# Minibinder variants against a Clostridium sigma factor

The target is a Sigma-70 family RNA polymerase sigma factor from Clostridium, possibly a single domain of it.

Target sequence: MQKFKRILYKETEDKLYKYFNKENINKGLTNQLNVLNNQIDKLNNELKDCKYINVDEESSSPGFDERVQTSSSCTSYVESQVIKLTDMKLRRKEKKELEREILLSQLSDLESIVAEMEWKVGQLKDNYKRMLSMIYRDNMNEIQISFKLHLSQSQVNKRKNKILEQIFMWEKWN

Starting binder sequence: MSEEELEEAIRRILREVFGSGMSDEEIVRFLVRAIRELAEKYDMSPHDVFEMLREILMEMFRQ

Predicted structure:
Amino acid sequence: MQKFKRILYKETEDKLYKYFNKENINKGLTNQLNVLNNQIDKLNNELKDCKYINVDEESSSPGFDERVQTSSSCTSYVESQVIKLTDMKLRRKEKKELEREILLSQLSDLESIVAEMEWKVGQLKDNYKRMLSMIYRDNMNEIQISFKLHLSQSQVNKRKNKILEQIFMWEKWN
Amino acid sequence: MSEEELEEAIRRILREVFGSGMSDEEIVRFLVRAIRELAEKYDMSPHDVFEMLREILMEMFRQ
């Protein structure tokens, strides 16, 4: 019975956690986005500099030894190394741009969950809202809640399941 | 009575859920769809069908 309820309400509990921790989750995602944007900007600037061939980054390359030996072979080797470096930076930039889109999608999903739960949690009695806050924001277990509310652990569990059931029904069959 | 038919349909749905090896996500999707279909068929709210399912589930676990 408890296993079945856990399966049934898992998505609802995940949304409630996100709702009650929205500020922290938003801050974390925004910080990751800022880091990614700075990394992408750095790669963009490096790719602009590759147009003018930045030989200092390649000065330790074996290709300079071949350049001294034959002038036409040295020119071809240097061009090959610049192409490889440019391609590596483009692939790295593309990967970081994909990571950025994933983070933006996660922020958009968070906004949708917050809007949904603001309405549904807002419809609940104040004592139900308080219990949800204890569970999902304060991370209190049933023992801690039982002491704070002066209820048995069984009564805490029954109230939690009643609240989750009500939200689940609204979510699935409004 | 059609209530007996509804009860038997719910019992069949629960046996499928516990017997089929569905993933947790598949179980939820299956139940949500099945309850919606039963509610439409028997002209009931999905909430009333779900409450009947919960009562039958509790009965099944009493043995």
């Amino acid at each position: 019975m408890q296993k079945f309820k856990r399966i049934l309400y898992k998505e609802t509990e995940d949304k409630l956690y996100k709702y009650f921790n929205k500020e922290n989750i938003n801050k974390g995602l925004t910080n990751q986005l800022n880091v990614l944007n700075n990394q992408i900007d750095k790669l963009n600037n490096e790719l602009k500099d590759c147009k003018y061939i930045n030989v200092d980054e390649e000065s330790s390359s074996p290709g300079f030894d071949e350049r001294v030996q034959t002038s036409s072979s040295c020119t071809s080797y240097v061009e090959s190394q610049v192409i490889k470096l440019t391609d590596m930076k483009l692939r790295r930039k593309e990967k970081k741009e994909l990571e950025r889109e994933i983070l933006l999608s996660q922020l958009s999903d968070l906004e949708s969950i917050v809007a949904e739960m603001e309405w549904k949690v807002g419809q609940l009695k104040d004592n139900y809202k308080r219990m949800l806050s204890m569970i999902y924001r304060d991370n209190m277990n049933e023992i801690q809640i039982s002491f704070k509310l002066h209820l048995s652990q069984s009564q805490v569990n029954k109230r939690k399941n009643k609240i989750l059931e009500q939200i689940f029904m609204w979510e699935k069959w409004n | 009575m059609s209530e007996e038919e509804l009860e038997e349909a719910i019992r069949r749905i629960l046996r499928e859920v516990f017997g089929s090896g569905m993933s947790d996500e598949e179980i939820v999707r299956f139940l949500v769809r099945a309850i919606r279909e039963l509610a439409e068929k028997y002209d009931m709210s999905p909430h009333d069908v779900f409450e009947m399912l919960r009562e039958i589930l509790m009965e099944m676990f009493r043995q």

Structures and outcomes alike are computed rather than measured, with each effect drawn from a comparison of predicted interfaces.

## Helices 2 and 3 against target I7 and W173

In silico, D to G at position 24 should sharply lower affinity for the target. In the starting design, our first baseline, D24 sits near the beginning of helix 2 and rests against target I7. The variant has no reliable placement on the target. Glycine removes the side chain and makes the backbone more flexible, and either effect could be responsible.

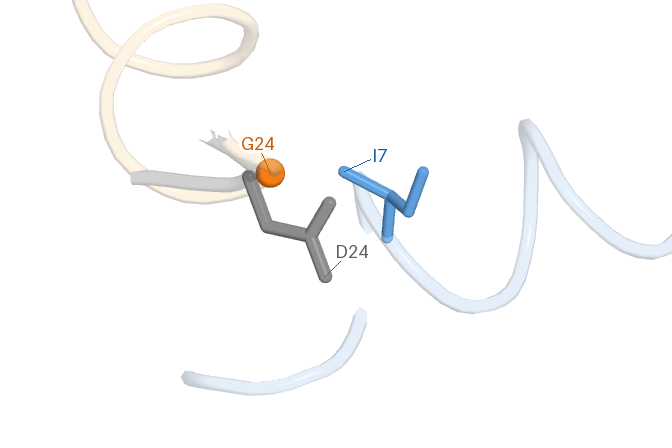
D to G at position 24 beside target I7, overlaid on the baseline pose, with the old side chain gray, the new one orange and the target blue. Each close-up shows one of several predicted models, with close polar atoms joined by dashes; a bond that most other predictions lack is treated as absent in the text.

Following V to F at position 32, R to W at 36 and F to H at 50, the complex shows severely impaired predicted binding. All of these baseline residues touch target W173. V32 and R36 also meet target K172, and F50 lies among target L8, E165, F168 and M169. The variant does not dock convincingly. Crowding and lost hydrophobic contact are both plausible, but the substitutions cannot be judged separately here.

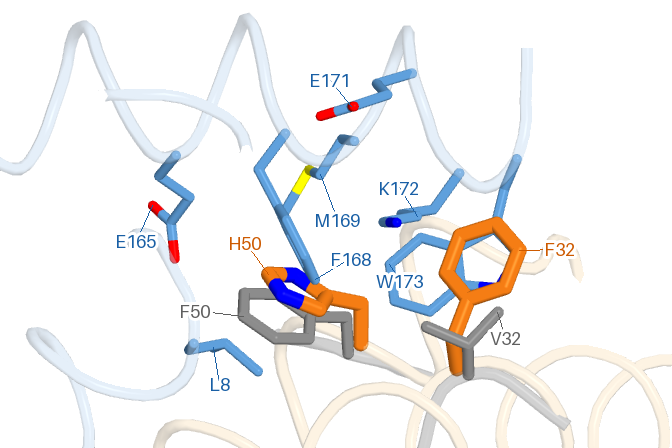
F to H at position 50 and V to F at 32, overlaid on the baseline pose near target L8, F168, M169, K172 and W173.

The way I see it, P to A at position 46 is a large loss for predicted binding. P46, early in helix 3, lays its ring against target W173, and with alanine the binding mode becomes uncertain. Proline may offer both a good surface for the indole and a rigid start to the helix.

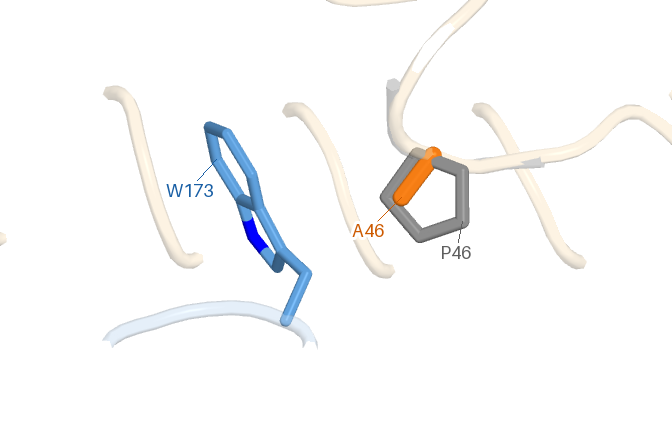
P to A at position 46 beside target W173, overlaid on the baseline pose.

With D to I at position 24 introduced, predicted affinity falls steeply. A hydrophobic side chain might seem a better partner than aspartate for target I7, yet no dependable complex emerges. Since glycine also fares badly, I suspect that aspartate supplies something beyond packing.

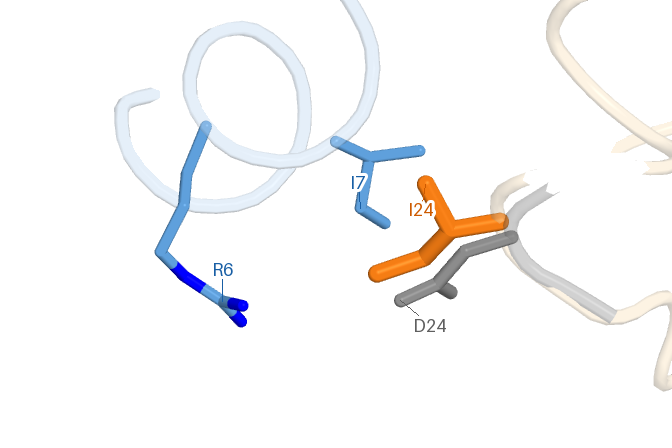
D to I at position 24 near target R6 and I7, overlaid on the baseline pose.

With I to M at position 35, the binder is expected to bind much less tightly. I35, in helix 2, presses against target W173, whereas the methionine variant finds no clear pose. Both residues are hydrophobic, so shape probably matters: methionine is longer, unbranched and more flexible.

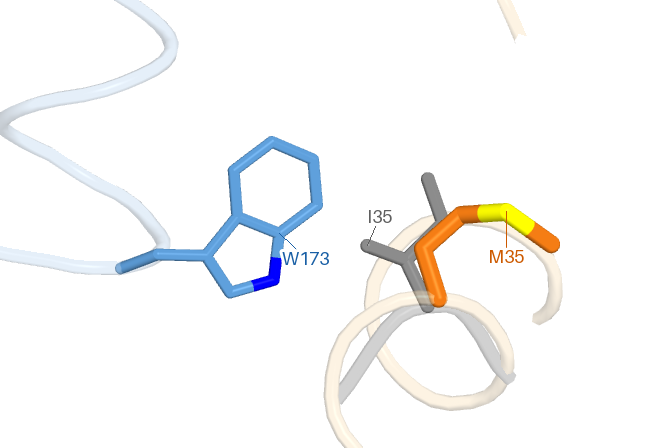
I to M at position 35 beside target W173, overlaid on the baseline pose.

## The surfaces facing target F4 and W173

In silico, F to Y at position 18, I to E at 35 and L to F at 57 should together greatly lower affinity. In the baseline, F18 of helix 1 and L57 of helix 3 meet target F4, L57 also reaches target M1, and I35 touches target W173. The variant cannot be placed with confidence. It brings a hydroxyl, a charge and extra bulk to nonpolar contacts, any of which could do harm.

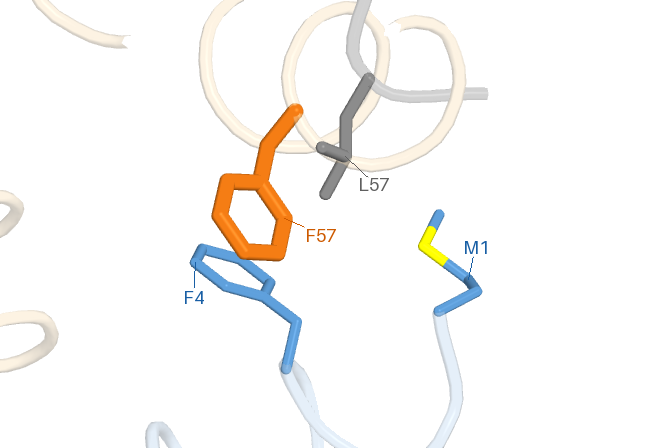
L to F at position 57 near target M1 and F4, overlaid on the baseline pose.

Following F to H at position 50 alone, the modelled complex shows badly impaired binding. F50, in helix 3, spans target L8, E165, F168, M169 and W173, and histidine leaves the docking unresolved. Its smaller, more polar ring presumably suits this largely hydrophobic patch poorly. This substitution could by itself account for the earlier variant that contained it.

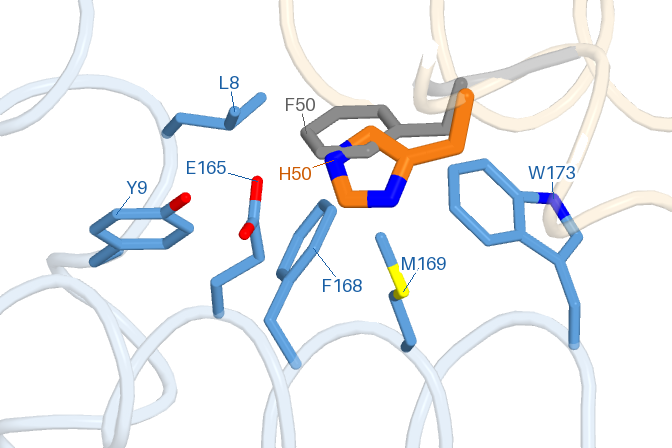
F to H at position 50, overlaid on the baseline pose among target L8, Y9, E165, F168, M169 and W173.

## Along helices 2 and 3

The way I see it, E to R at position 40 is a gain for predicted binding. Neither residue makes a lasting contact with the target from this spot in helix 2, so contacts do not explain the result. The charge reversal may act indirectly on this acidic binder. The variant becomes the baseline.

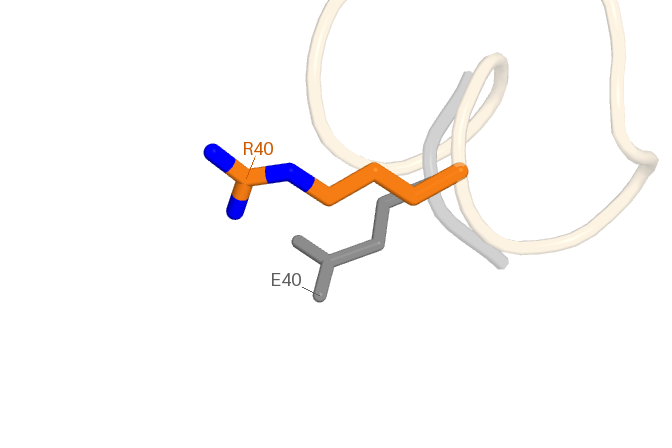
E to R at position 40, with no target residue close enough to draw.

With V to I at position 32, I to Y at 35 and F to H at 50 introduced, computed affinity drops heavily. The original residues all contact target W173, with V32 also making a backbone hydrogen bond to it, but the variant has no trustworthy pose. Histidine at 50 is already damaging alone, so this says little about the other substitutions.

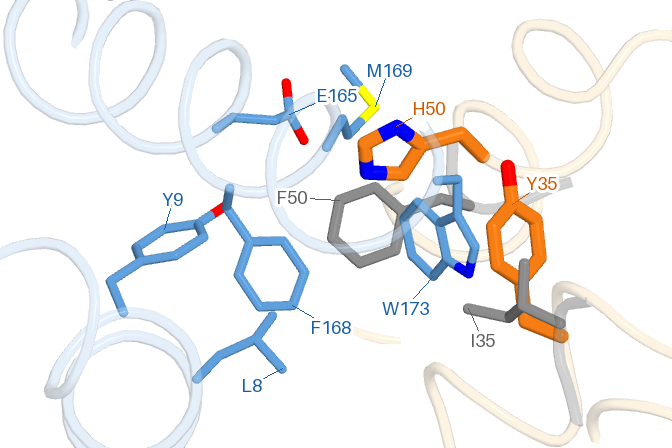
F to H at position 50 and I to Y at 35, overlaid on the baseline pose near target L8, F168, M169 and W173.

With M to E at position 58, the binder is expected to bind more tightly. In this baseline M58, late in helix 3, only grazes target M1. Glutamate lightly touches both M1 and K5 of the target, and binder H47 gains a hydrogen bond to the backbone of target M169. A negative charge near the lysine is a plausible benefit, though the contact is faint here. The substitution is carried forward.

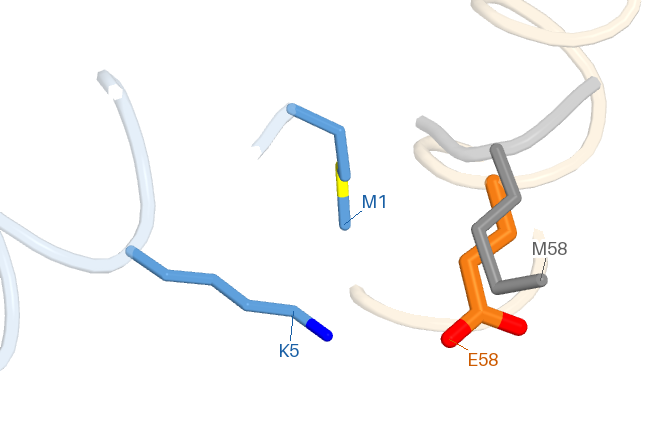
M to E at position 58 near target M1 and K5.

In silico, D to K at position 24 should markedly lower affinity. The baseline has D24 against target I7, while the lysine variant lacks a credible binding mode. Glycine, isoleucine and lysine all remove a negative charge, which may stabilize the start of helix 2 or complement the basic N-terminal stretch of the target.

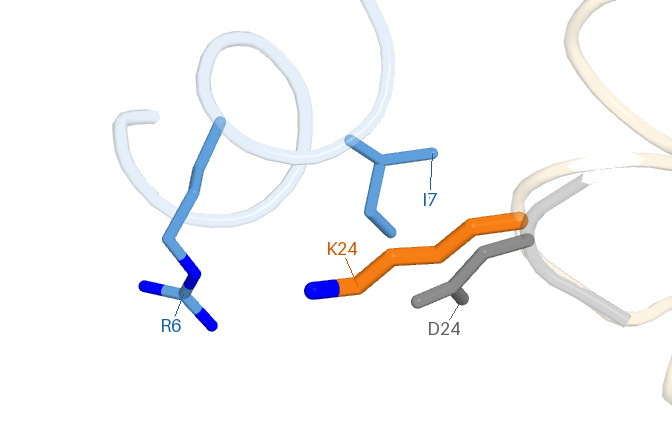
D to K at position 24 near target R6 and I7, overlaid on the baseline pose.

Following I to V at position 35, R to P at 36 and Y to F at 42, the complex shows improved predicted binding. V35 and P36 both keep contact with target W173, although proline gives up the hydrogen bond from R36 to the backbone of target K172. Position 42 has no steady contact before or after.

The packing also shifts elsewhere. Binder D24 and I27 gain target F4, and binder E25 gains target I7. Meanwhile binder L31, V32 and F50 lose their packing against target F4, W173 and L8, respectively. Helix 2 may be settling differently, but no single substitution can take the credit. All three enter the baseline.

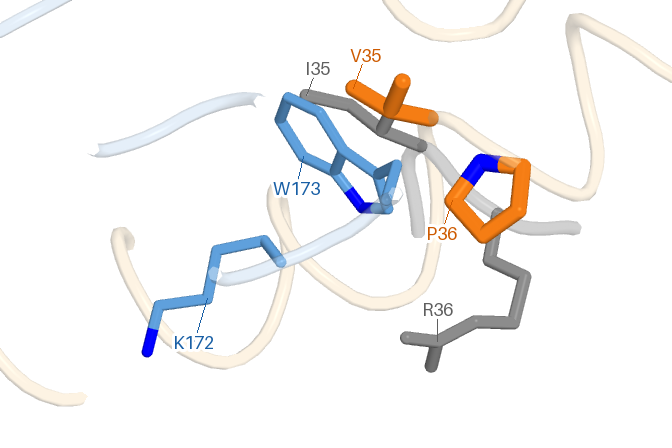
R to P at position 36 and I to V at 35 beside target K172 and W173.

## Side chains across the three helices

The way I see it, combining L to V at position 31, D to A at 48 and L to A at 57 is a non-event for predicted binding. V31 meets target L8, where L31 only brushed target F4 and W173. A57 still reaches target M1 and F4, and position 48 makes no steady contact either way.

Binder L14, I27 and F50 pick up target F4, I7 and L8, respectively, while the contacts just gained by D24, E25 and I27 disappear. These trades seem to cancel, and the baseline stays.

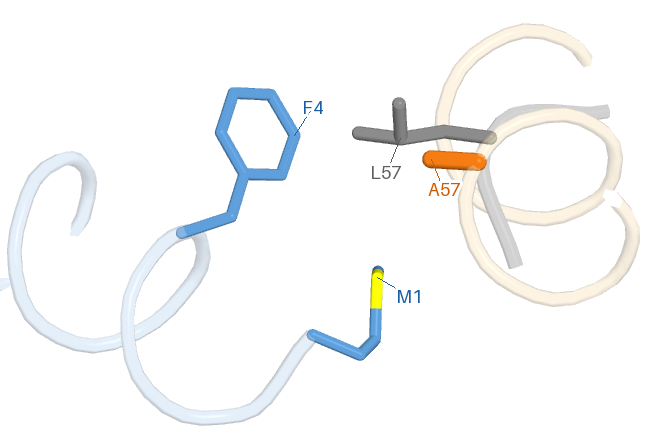
L to A at position 57 near target M1 and F4.

With V to L at position 35 introduced, modelled affinity falls a long way. V35 sits against target W173, and the leucine variant has no well-defined placement. Together with the methionine result, this suggests a need for a compact side chain that branches next to the backbone, as valine and isoleucine do.

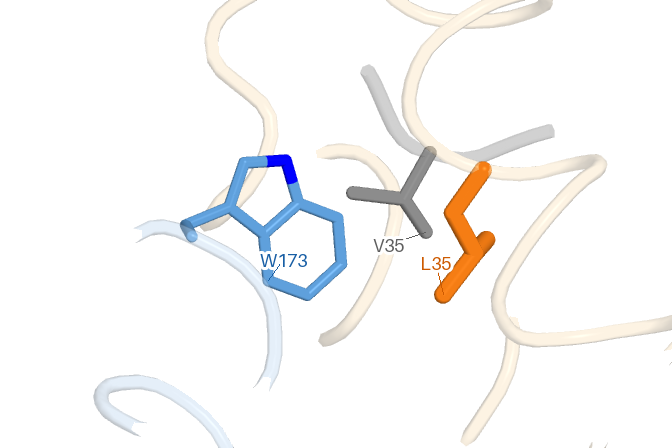
V to L at position 35 beside target W173.

With I to V at position 13, the binder is expected to bind about as tightly. Neither side chain holds a contact with the target from this helix 1 position, and the binder apparently tolerates one carbon fewer. The baseline is unchanged.

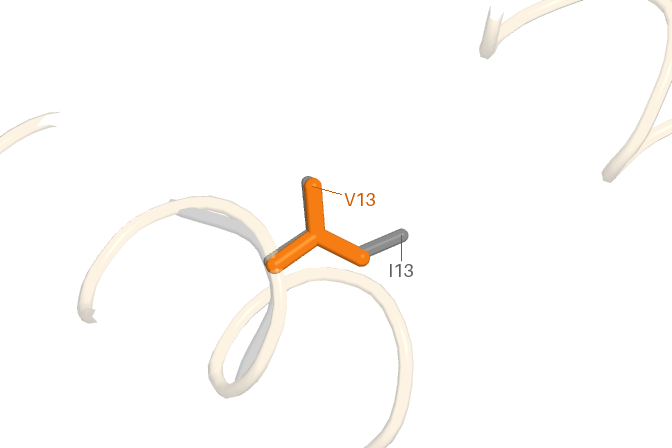
I to V at position 13, with no target residue close enough to draw.

In silico, P to L at position 46, L to A at 57 and E to S at 58 should jointly lower affinity by a wide margin. In the baseline, P46 touches target W173, L57 meets target M1 and F4, and E58 touches M1 and now forms a salt bridge with target K5. The variant yields no convincing complex. Losing proline is a likely contributor, given the earlier result at 46 and the tolerance of A57 in another combination, but losing the salt bridge may matter too.

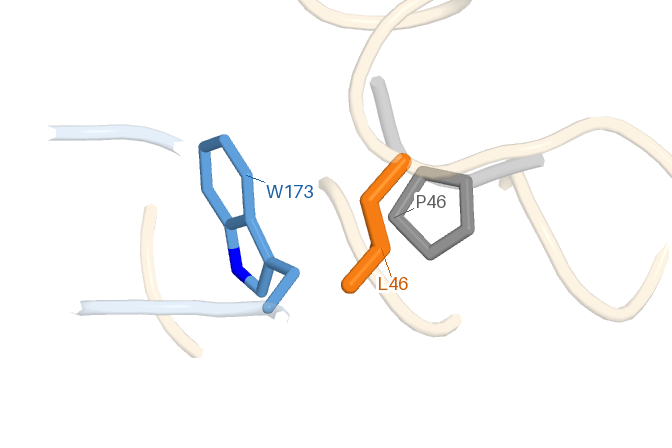
P to L at position 46 beside target W173, overlaid on the baseline pose.

Following R to M at position 54, the complex shows essentially unchanged predicted binding. R54, in helix 3, forms a salt bridge with target E165, whereas methionine lies against target K5 and L8. The new packing appears to make up for the lost charge pair. The baseline keeps arginine.

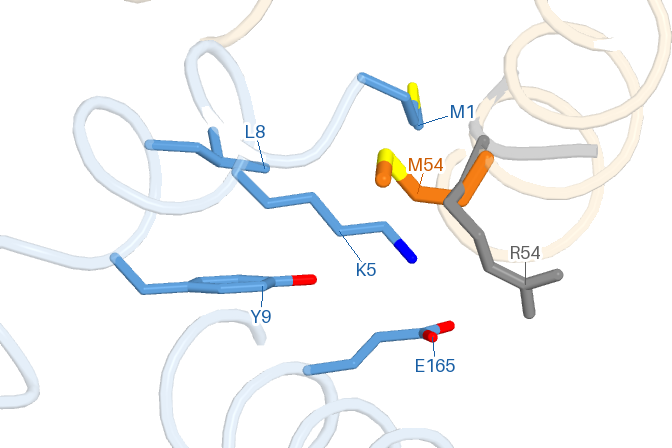
R to M at position 54 among target M1, K5, L8, Y9 and E165.

## What this target wants from a binder

The best design carries I to V at position 35, R to P at 36, E to R at 40, Y to F at 42 and M to E at 58. It is predicted to bind far better than the starting design, with a confidently modelled interface.

Final binder sequence: MSEEELEEAIRRILREVFGSGMSDEEIVRFLVRAVPELARKFDMSPHDVFEMLREILEEMFRQ

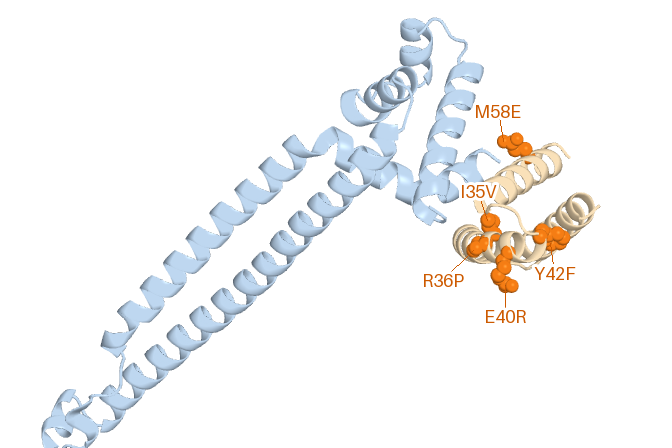
The final complex, with the target pale blue, the binder pale orange and the side chains that differ from the start as orange spheres.

The predictions favor close, nonpolar packing around target W173, supplied by binder V35, P36, P46, H47 and F50, with a backbone hydrogen bond from V32. They favor valine or isoleucine at 35, proline at 46, and phenylalanine at 50, which also covers target E165, F168 and M169. Binder H47 adds a hydrogen bond to the backbone of target M169.

On the target's N-terminal side, F4 is met by the hydrophobic binder residues F18, I27, V28 and L57, although position 57 tolerates alanine in one combination. The predictions favor aspartate at 24, against target F4 and I7, and glutamate at 58, opposite target K5. Position 54 accepts either a salt bridge from arginine or packing from methionine, and arginine is preferred to glutamate at 40 without any steady contact.

They argue against glycine, isoleucine or lysine at 24, methionine or leucine at 35, alanine at 46 and histidine at 50. Beside target W173, hydrophobicity alone appears insufficient, and the side chain also needs a shape that fits.